Q: The target is an MSP domain-containing protein from unclassified Caudoviricetes.

Target sequence: MPSMEFVILIILQGDKIIHENPGCFDIWTVNKNGKTLVTVRNTTTEEYIFEDLPIKVMSTKAPYITIRAEETS

Starting binder: HVSEEEKRRDLKEIEKLIRLLRREGLIKSEREARFYRAVMERAREIMVRKGLSHRERKRLLRMAARRAIRKVKRERKPPMRFAEVFWAIVMKNL

Co-folded model of the target and the binder:
Amino acid sequence: MPSMEFVILIILQGDKIIHENPGCFDIWTVNKNGKTLVTVRNTTTEEYIFEDLPIKVMSTKAPYITIRAEETS
Amino acid sequence: HVSEEEKRRDLKEIEKLIRLLRREGLIKSEREARFYRAVMERAREIMVRKGLSHRERKRLLRMAARRAIRKVKRERKPPMRFAEVFWAIVMKNL
């Protein structure tokens, strides 16, 4: 059985924090045309926070998950 | 810059709130305690960045924790929902 884990999710874009929330999340990535896209869903509220968000990197250091999103120009 | 003394006082307040959460039955493991502590410490960091004084941070931490405890218990929510409710209250009152 997969175990649920509460984390503090932080998503950064440039110098700004665009999402910062504790919660339980489904997070998955796909690679498409050399880009990494992330989808984030809060499993408690069932709300999609981001769909196919282009990201530079995702790192996990308990209790944090940190995602650095691609900057928009 | 917040002094180390003020940070120490903030962290002491957070530990008091962690003990309150244990008394209220919302923390049943050290892992849960560590998580709630991290949530409160992160909230404190945001309060510092927003320019709240030590007195204001202490007041908001206490108010948010007490309201979140009451809401979780009154609405019979799972204990882990404390963190989401606490966070929402803090962010609403910055």
């Amino acid at each position: 059985m997969p175990s649920m884990e509460f984390v503090i999710l932080i998503i950064l874009q440039g110098d700004k924090i665009i999402h910062e929330n504790p919660g339980c999340f489904d997070i998955w990535t796909v690679n498409k045309n050399g880009k990494t896209l992330v989808t984030v869903r809060n499993t408690t509220t069932e709300e999609y926070i981001f769909e196919d968000l282009p990201i530079k990197v995702m790192s996990t250091k308990a209790p944090y998950i940190t995602i650095r999103a691609e900057e928009t120009s | 810059h917040v002094s180390e003394e003020e940070k120490r006082r903030d962290l002491k307040e957070i530990e008091k709130l962690i003990r309150l959460l244990r008394r209220e039955g919302l923390i049943k493991s050290e892992r849960e305690a560590r998580f709630y502590r991290a949530v409160m410490e992160r909230a404190r960091e945001i309060m510092v960045r927003k320019g709240l004084s030590h007195r204001e941070r202490k007041r908001l931490l206490r108010m948010a924790a007490r309201r979140a405890i009451r809401k979780v218990k009154r609405e019979r929510k799972p204990p882990m929902r404390f963190a989401e409710v606490f966070w929402a209250i803090v962010m609403k009152n910055l």

A: All structures and binding outcomes here are computational estimates, and none has been measured.

Q: Is replacing the binder's isoleucine 46 with arginine likely to make it stickier?

A: Yes, likely stickier. Ile46, on helix 2, only grazes the target's Glu20, whereas arginine's long, positive side chain forms a salt bridge with it. This variant becomes the parent sequence.

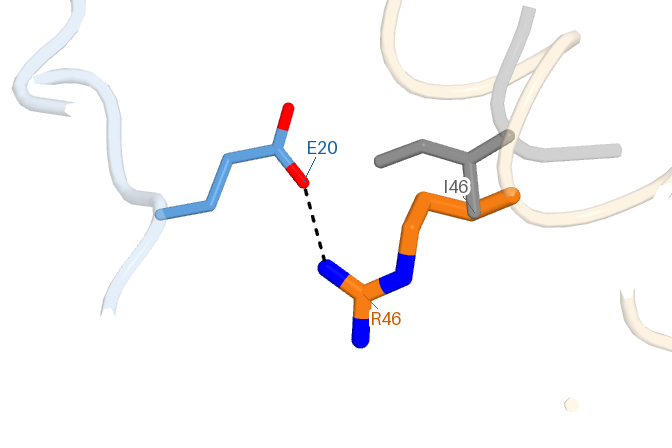
Isoleucine 46 to arginine beside target Glu20, with the old side chain gray, the new one orange and the target blue. These views use one predicted model apiece and draw its polar contacts as dashes; the text counts only contacts that most of the models share.

Q: Summarise the predicted consequence of valine 39 to tyrosine.

A: Greatly reduced binding. Val39, on helix 2, rests against target Ile8 and Pro22. With tyrosine, no reliable bound arrangement emerges, probably because the ring is too bulky.

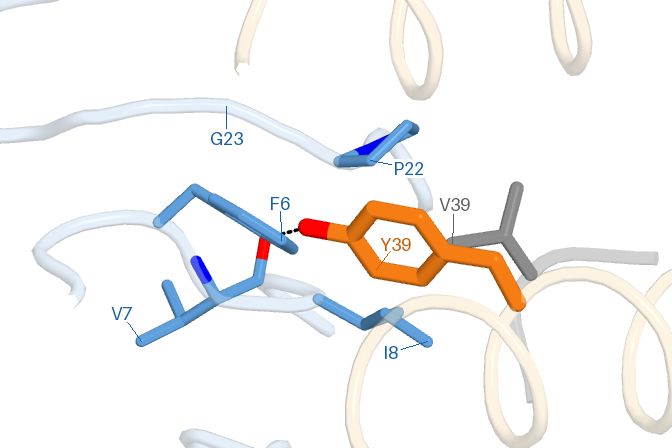
Valine 39 to tyrosine near target Ile8 and Pro22.

Q: Is arginine 46 to threonine a predicted upgrade over the parent sequence?

A: No, it's a sideways move. Threonine only brushes target Glu20, so the salt bridge appears dispensable. The earlier gain may partly reflect swapping a greasy residue for a polar one. Arg46 stays.

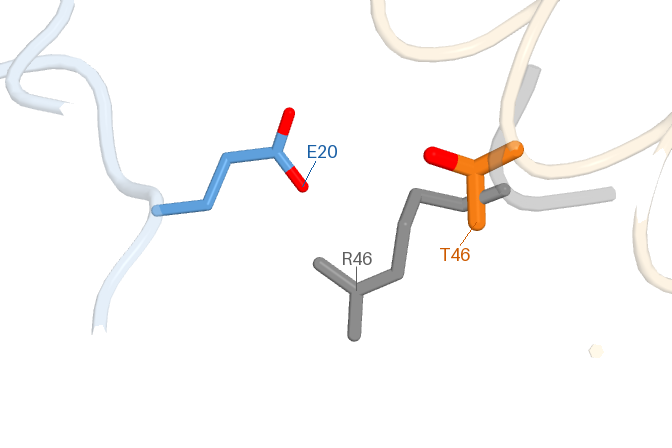
Arginine 46 to threonine beside target Glu20.

Q: True or false: methionine 80 to threonine strengthens predicted binding.

A: False; it is essentially unchanged. Both residues meet target Phe6 from helix 4, so a shorter side chain seems sufficient. Binder Arg46 also settles against target Glu20, but Met80 is kept.

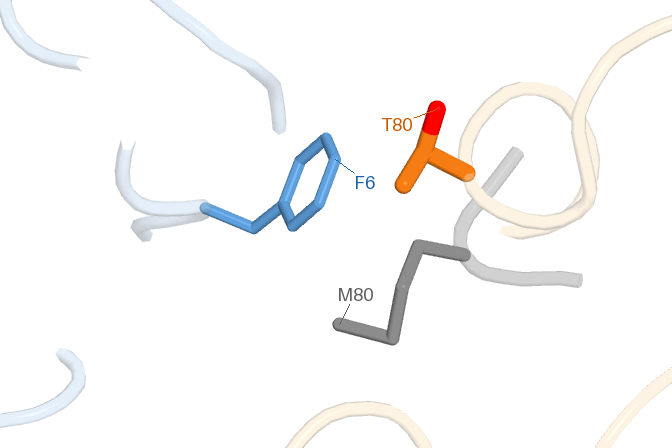
Methionine 80 to threonine beside target Phe6.

Q: Can phenylalanine 35 to methionine be expected to out-bind the parent sequence?

A: No, it falls far short. Phe35, on helix 2, lies against target Phe6, Val7 and Pro63, while the variant finds no convincing placement. A flexible chain probably cannot substitute for the broad, rigid ring.

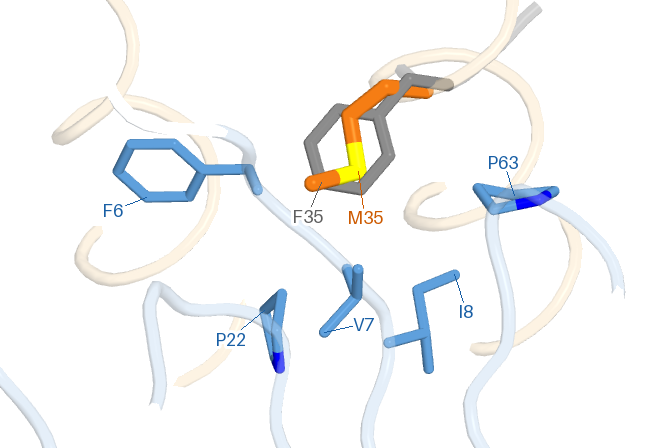
Phenylalanine 35 to methionine near target Phe6, Val7 and Pro63.

Q: Does methionine 80 to tyrosine make a better predicted binder?

A: No, a worse one. Tyrosine still touches target Phe6, so the contacts don't explain the decline. Its ring may fit less comfortably than methionine or threonine.

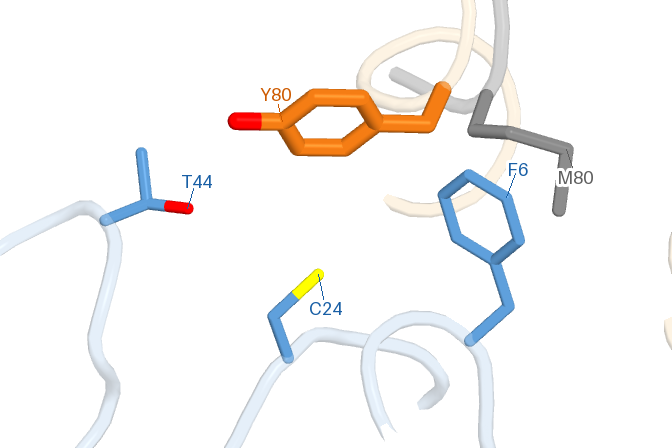
Methionine 80 to tyrosine near target Phe6, Cys24 and Thr44.

Q: Is alanine 83 to leucine likely to make the binder stickier?

A: No, likely far less sticky. Ala83, on helix 4, sits against target Pro22, and leucine leaves no dependable complex. There is probably room for only a small side chain.

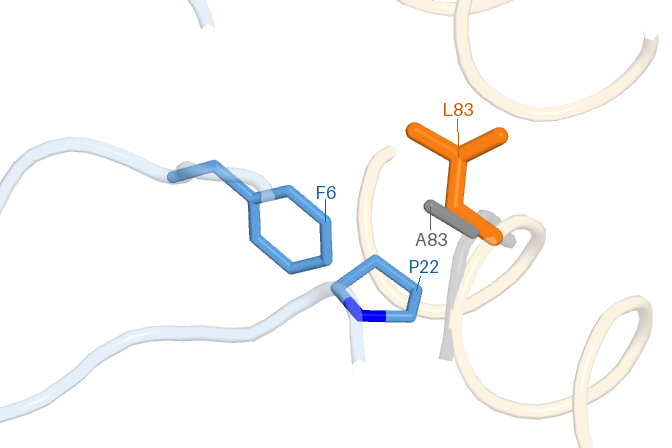
Alanine 83 to leucine near target Phe6 and Pro22.

Q: What is predicted for phenylalanine 35 to methionine, alanine 43 to valine, methionine 80 to leucine and glutamate 84 to glutamine together?

A: Greatly reduced binding, with no trustworthy docking. In the parent sequence, Phe35, Met80 and Glu84 all touch target Phe6, while Ala43 has no stable contact. Met35 was very damaging alone and could account for this, so the others cannot be judged.

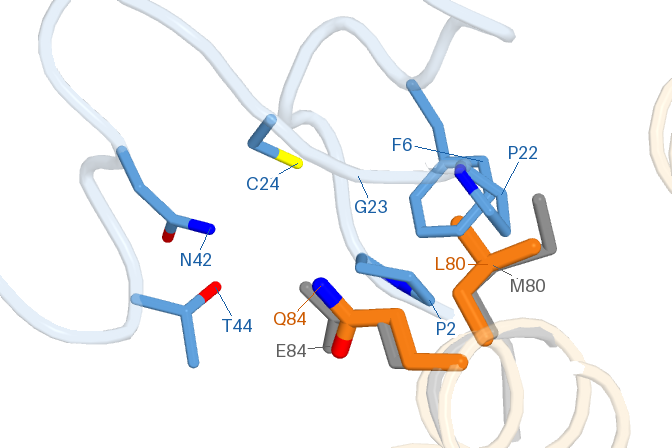
Glutamate 84 to glutamine and methionine 80 to leucine near target Phe6, Gly23 and Thr44.

Q: Is arginine 42 to proline a predicted upgrade?

A: No, it's a steep downgrade. Arg42 forms a salt bridge with target Glu20 and leans on Tyr64; the variant has no credible bound position. Proline removes the charge and may also distort helix 2.

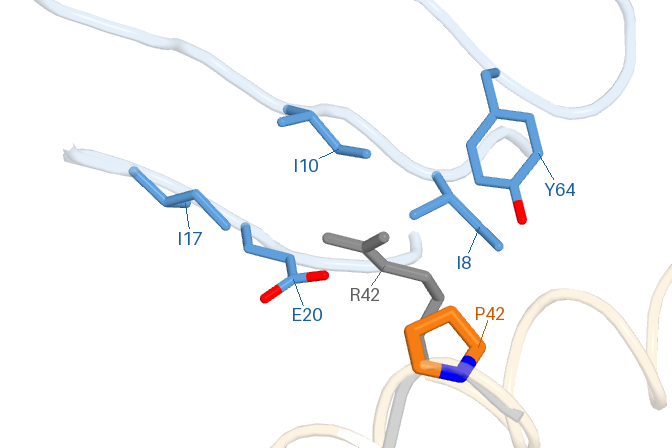
Arginine 42 to proline, laid onto the parent sequence's pose, near target Glu20 and Tyr64.

Q: True or false: arginine 81 to tyrosine strengthens predicted binding.

A: False; it is about the same. Either residue reaches target Thr44 from helix 4, suggesting that charge matters little here. Binder Glu84 also picks up Thr44, but Arg81 stays.

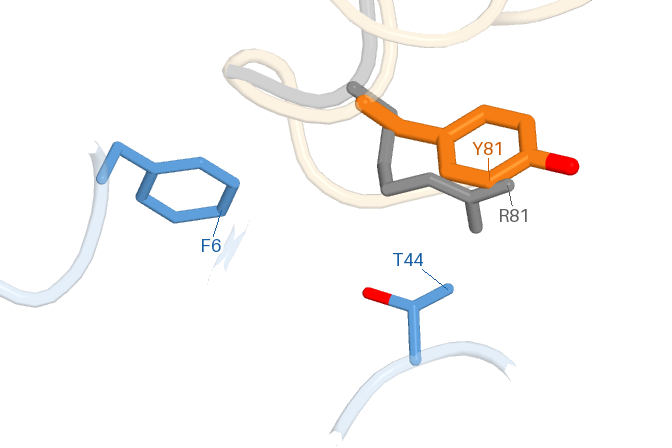
Arginine 81 to tyrosine near target Phe6 and Thr44.

Q: Can glutamate 84 to methionine be expected to out-bind the parent sequence?

A: Yes, it can. Glu84, on helix 4, touches target Phe6 and Gly23 without a salt bridge, whereas methionine contacts Gly23 and Thr44. A long, nonpolar chain plausibly suits this uncharged patch better. Met84 is carried forward.

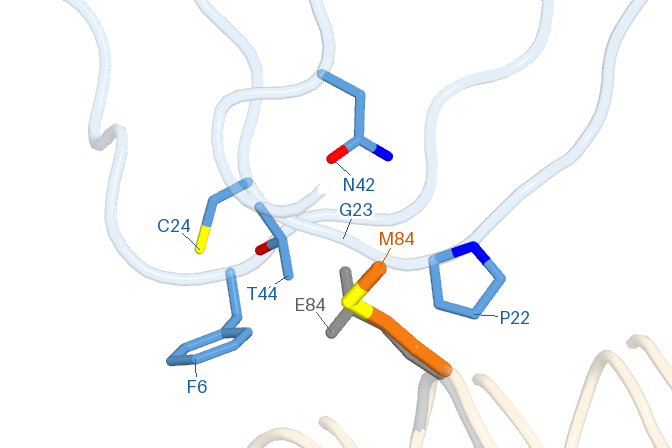
Glutamate 84 to methionine near target Phe6, Gly23 and Thr44.

Q: Do tyrosine 36 to histidine, arginine 49 to glutamate, arginine 76 to lysine and methionine 80 to isoleucine make a better predicted binder?

A: Yes, they do. Ile80 keeps target Phe6 and adds Gly23 and Cys24. Positions 36 and 76 have no lasting target contact either way, and 49 loses a faint one with Ile17. Binder Ala38 gains target Pro63, while Met84 gives up Gly23. Isoleucine's wider contact may help, but no replacement is isolated. All four enter the parent sequence.

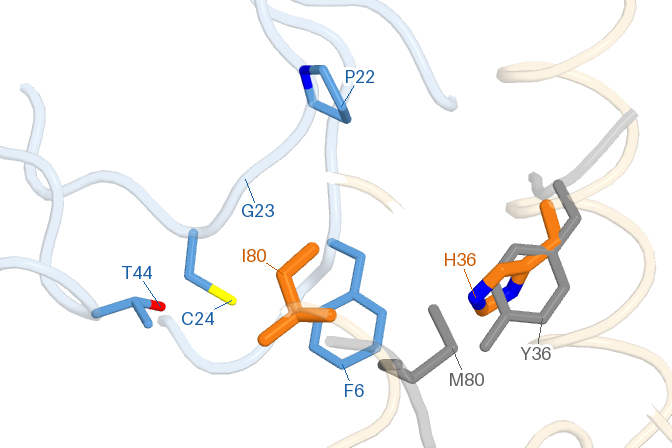
Methionine 80 to isoleucine and tyrosine 36 to histidine, with target Phe6, Gly23 and Cys24.

Q: Is arginine 42 to valine likely to make the binder stickier?

A: No, likely far less sticky. Valine cannot make the salt bridge to target Glu20, and no reliable complex emerges. Together with the proline result, this suggests that arginine's reach and charge matter here.

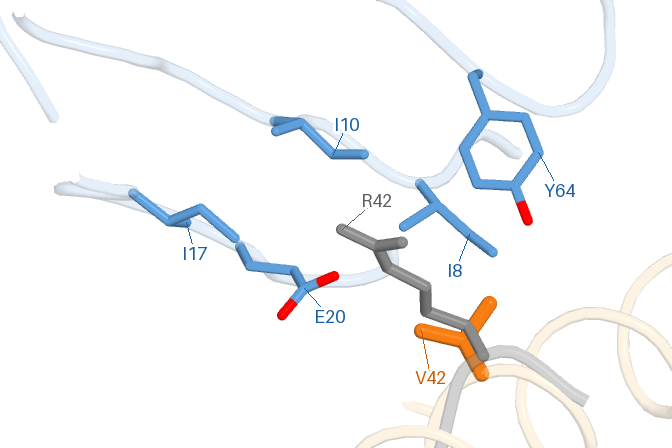
Arginine 42 to valine near target Glu20 and Tyr64.

Q: Summarise the predicted consequence of valine 2 to aspartate with glutamate 32 to glutamine.

A: Enhanced binding. Position 2, in a loop, makes no persistent target contact either way. On helix 2, Gln32 meets target Phe6, which Glu32 did not, and binder Pro79 joins it. A neutral amide may suit that ring better, though the replacements are not separated. Both are kept.

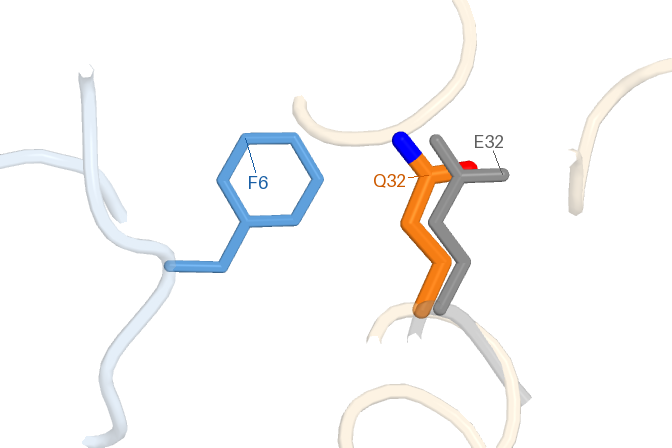
Glutamate 32 to glutamine beside target Phe6.

Q: Is glutamate 41 to lysine with leucine 61 to methionine a predicted upgrade?

A: No, it's a downgrade. Neither site, on helices 2 and 3 respectively, engages the target before or after. Binder Arg31 gains a salt bridge to target Glu5 and Phe35 gains Pro22, but Pro79 loses Phe6. The effect seems indirect, and the pair is dropped.

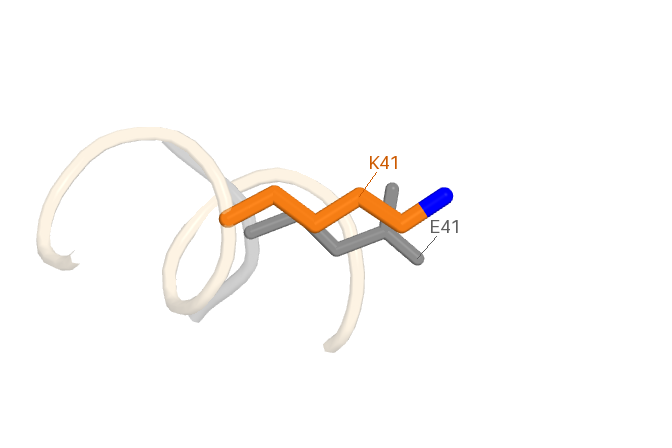
Glutamate 41 to lysine, with no target residue close enough to draw.

Q: True or false: arginine 9 to glutamate, methionine 40 to phenylalanine, methionine 84 to alanine and asparagine 93 to histidine together strengthen predicted binding.

A: False; it gets much weaker. Ala84 loses target Thr44 and only skims Pro22, while the other sites remain without regular target contact. Binder Gln32 and Pro79 lose target Phe6, and Ile80 loses Gly23, although the Arg31 bridge to Glu5 appears. Shortening residue 84 is a plausible cause, but is not isolated.

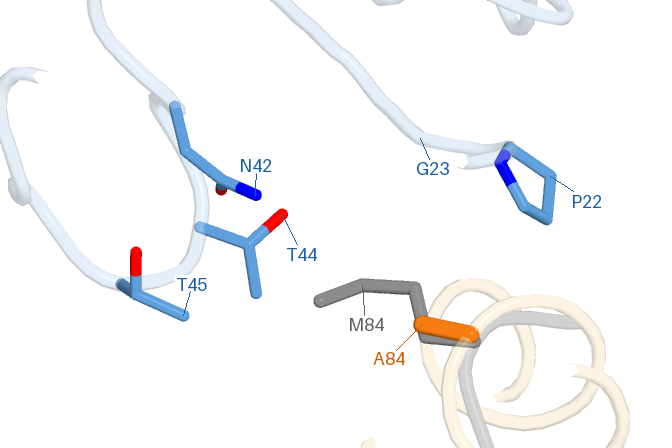
Methionine 84 to alanine near target Pro22, Gly23 and Thr44.

Q: Can proline 79 to glutamate with methionine 84 to glycine be expected to out-bind the parent sequence?

A: No, it falls far short. Glu79 loses proline's contact with target Phe6, Gly84 trades Thr44 for a glancing touch on Pro22, and binder Ile80 loses Gly23 and Cys24. Both replacements remove nonpolar surface, and glycine may loosen helix 4, so either could be responsible.

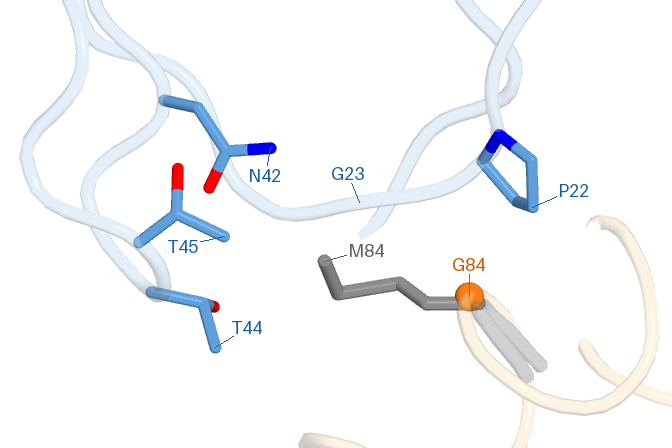
Methionine 84 to glycine near target Pro22, Gly23 and Thr44.

Q: Which design comes out best overall?

A: The parent sequence from round 14, predicted to bind far better than the start, with a confidently modelled interface. It carries Asp2, Gln32, His36, Arg46, Glu49, Lys76, Ile80 and Met84.

Its sequence is: HDSEEEKRRDLKEIEKLIRLLRREGLIKSERQARFHRAVMERARERMVEKGLSHRERKRLLRMAARRAIRKVKREKKPPIRFAMVFWAIVMKNL

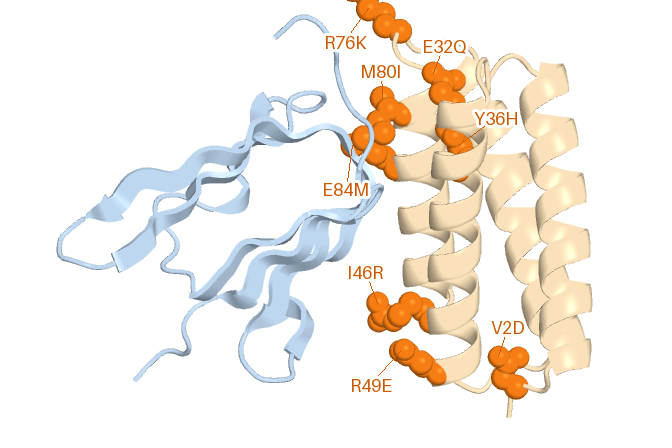
The final complex, with the target pale blue, the binder pale orange and side chains that differ from the start as orange spheres.

Q: What does this target want from a binder?

A: The predictions favor helices 2 and 4 fitting closely over target Phe6, Val7, Ile8 and Pro22, with an aromatic ring at binder position 35, a compact nonpolar residue at 39 and a very small one at 83. Target Glu20 calls for arginine at 42, while 46 accepts arginine or threonine. Binder Trp87 lies along target Glu20, Asn21 and Pro22 and hydrogen-bonds to the Glu20 backbone, though its importance is untested.

They also favor methionine at 84 against target Thr44 and, less certainly, Gln32, Pro79 and Ile80 around target Phe6. Position 81 tolerates arginine or tyrosine. They argue against added bulk at 39 or 83, tyrosine at 80, losing Phe35 or Arg42, and probably shortening Met84.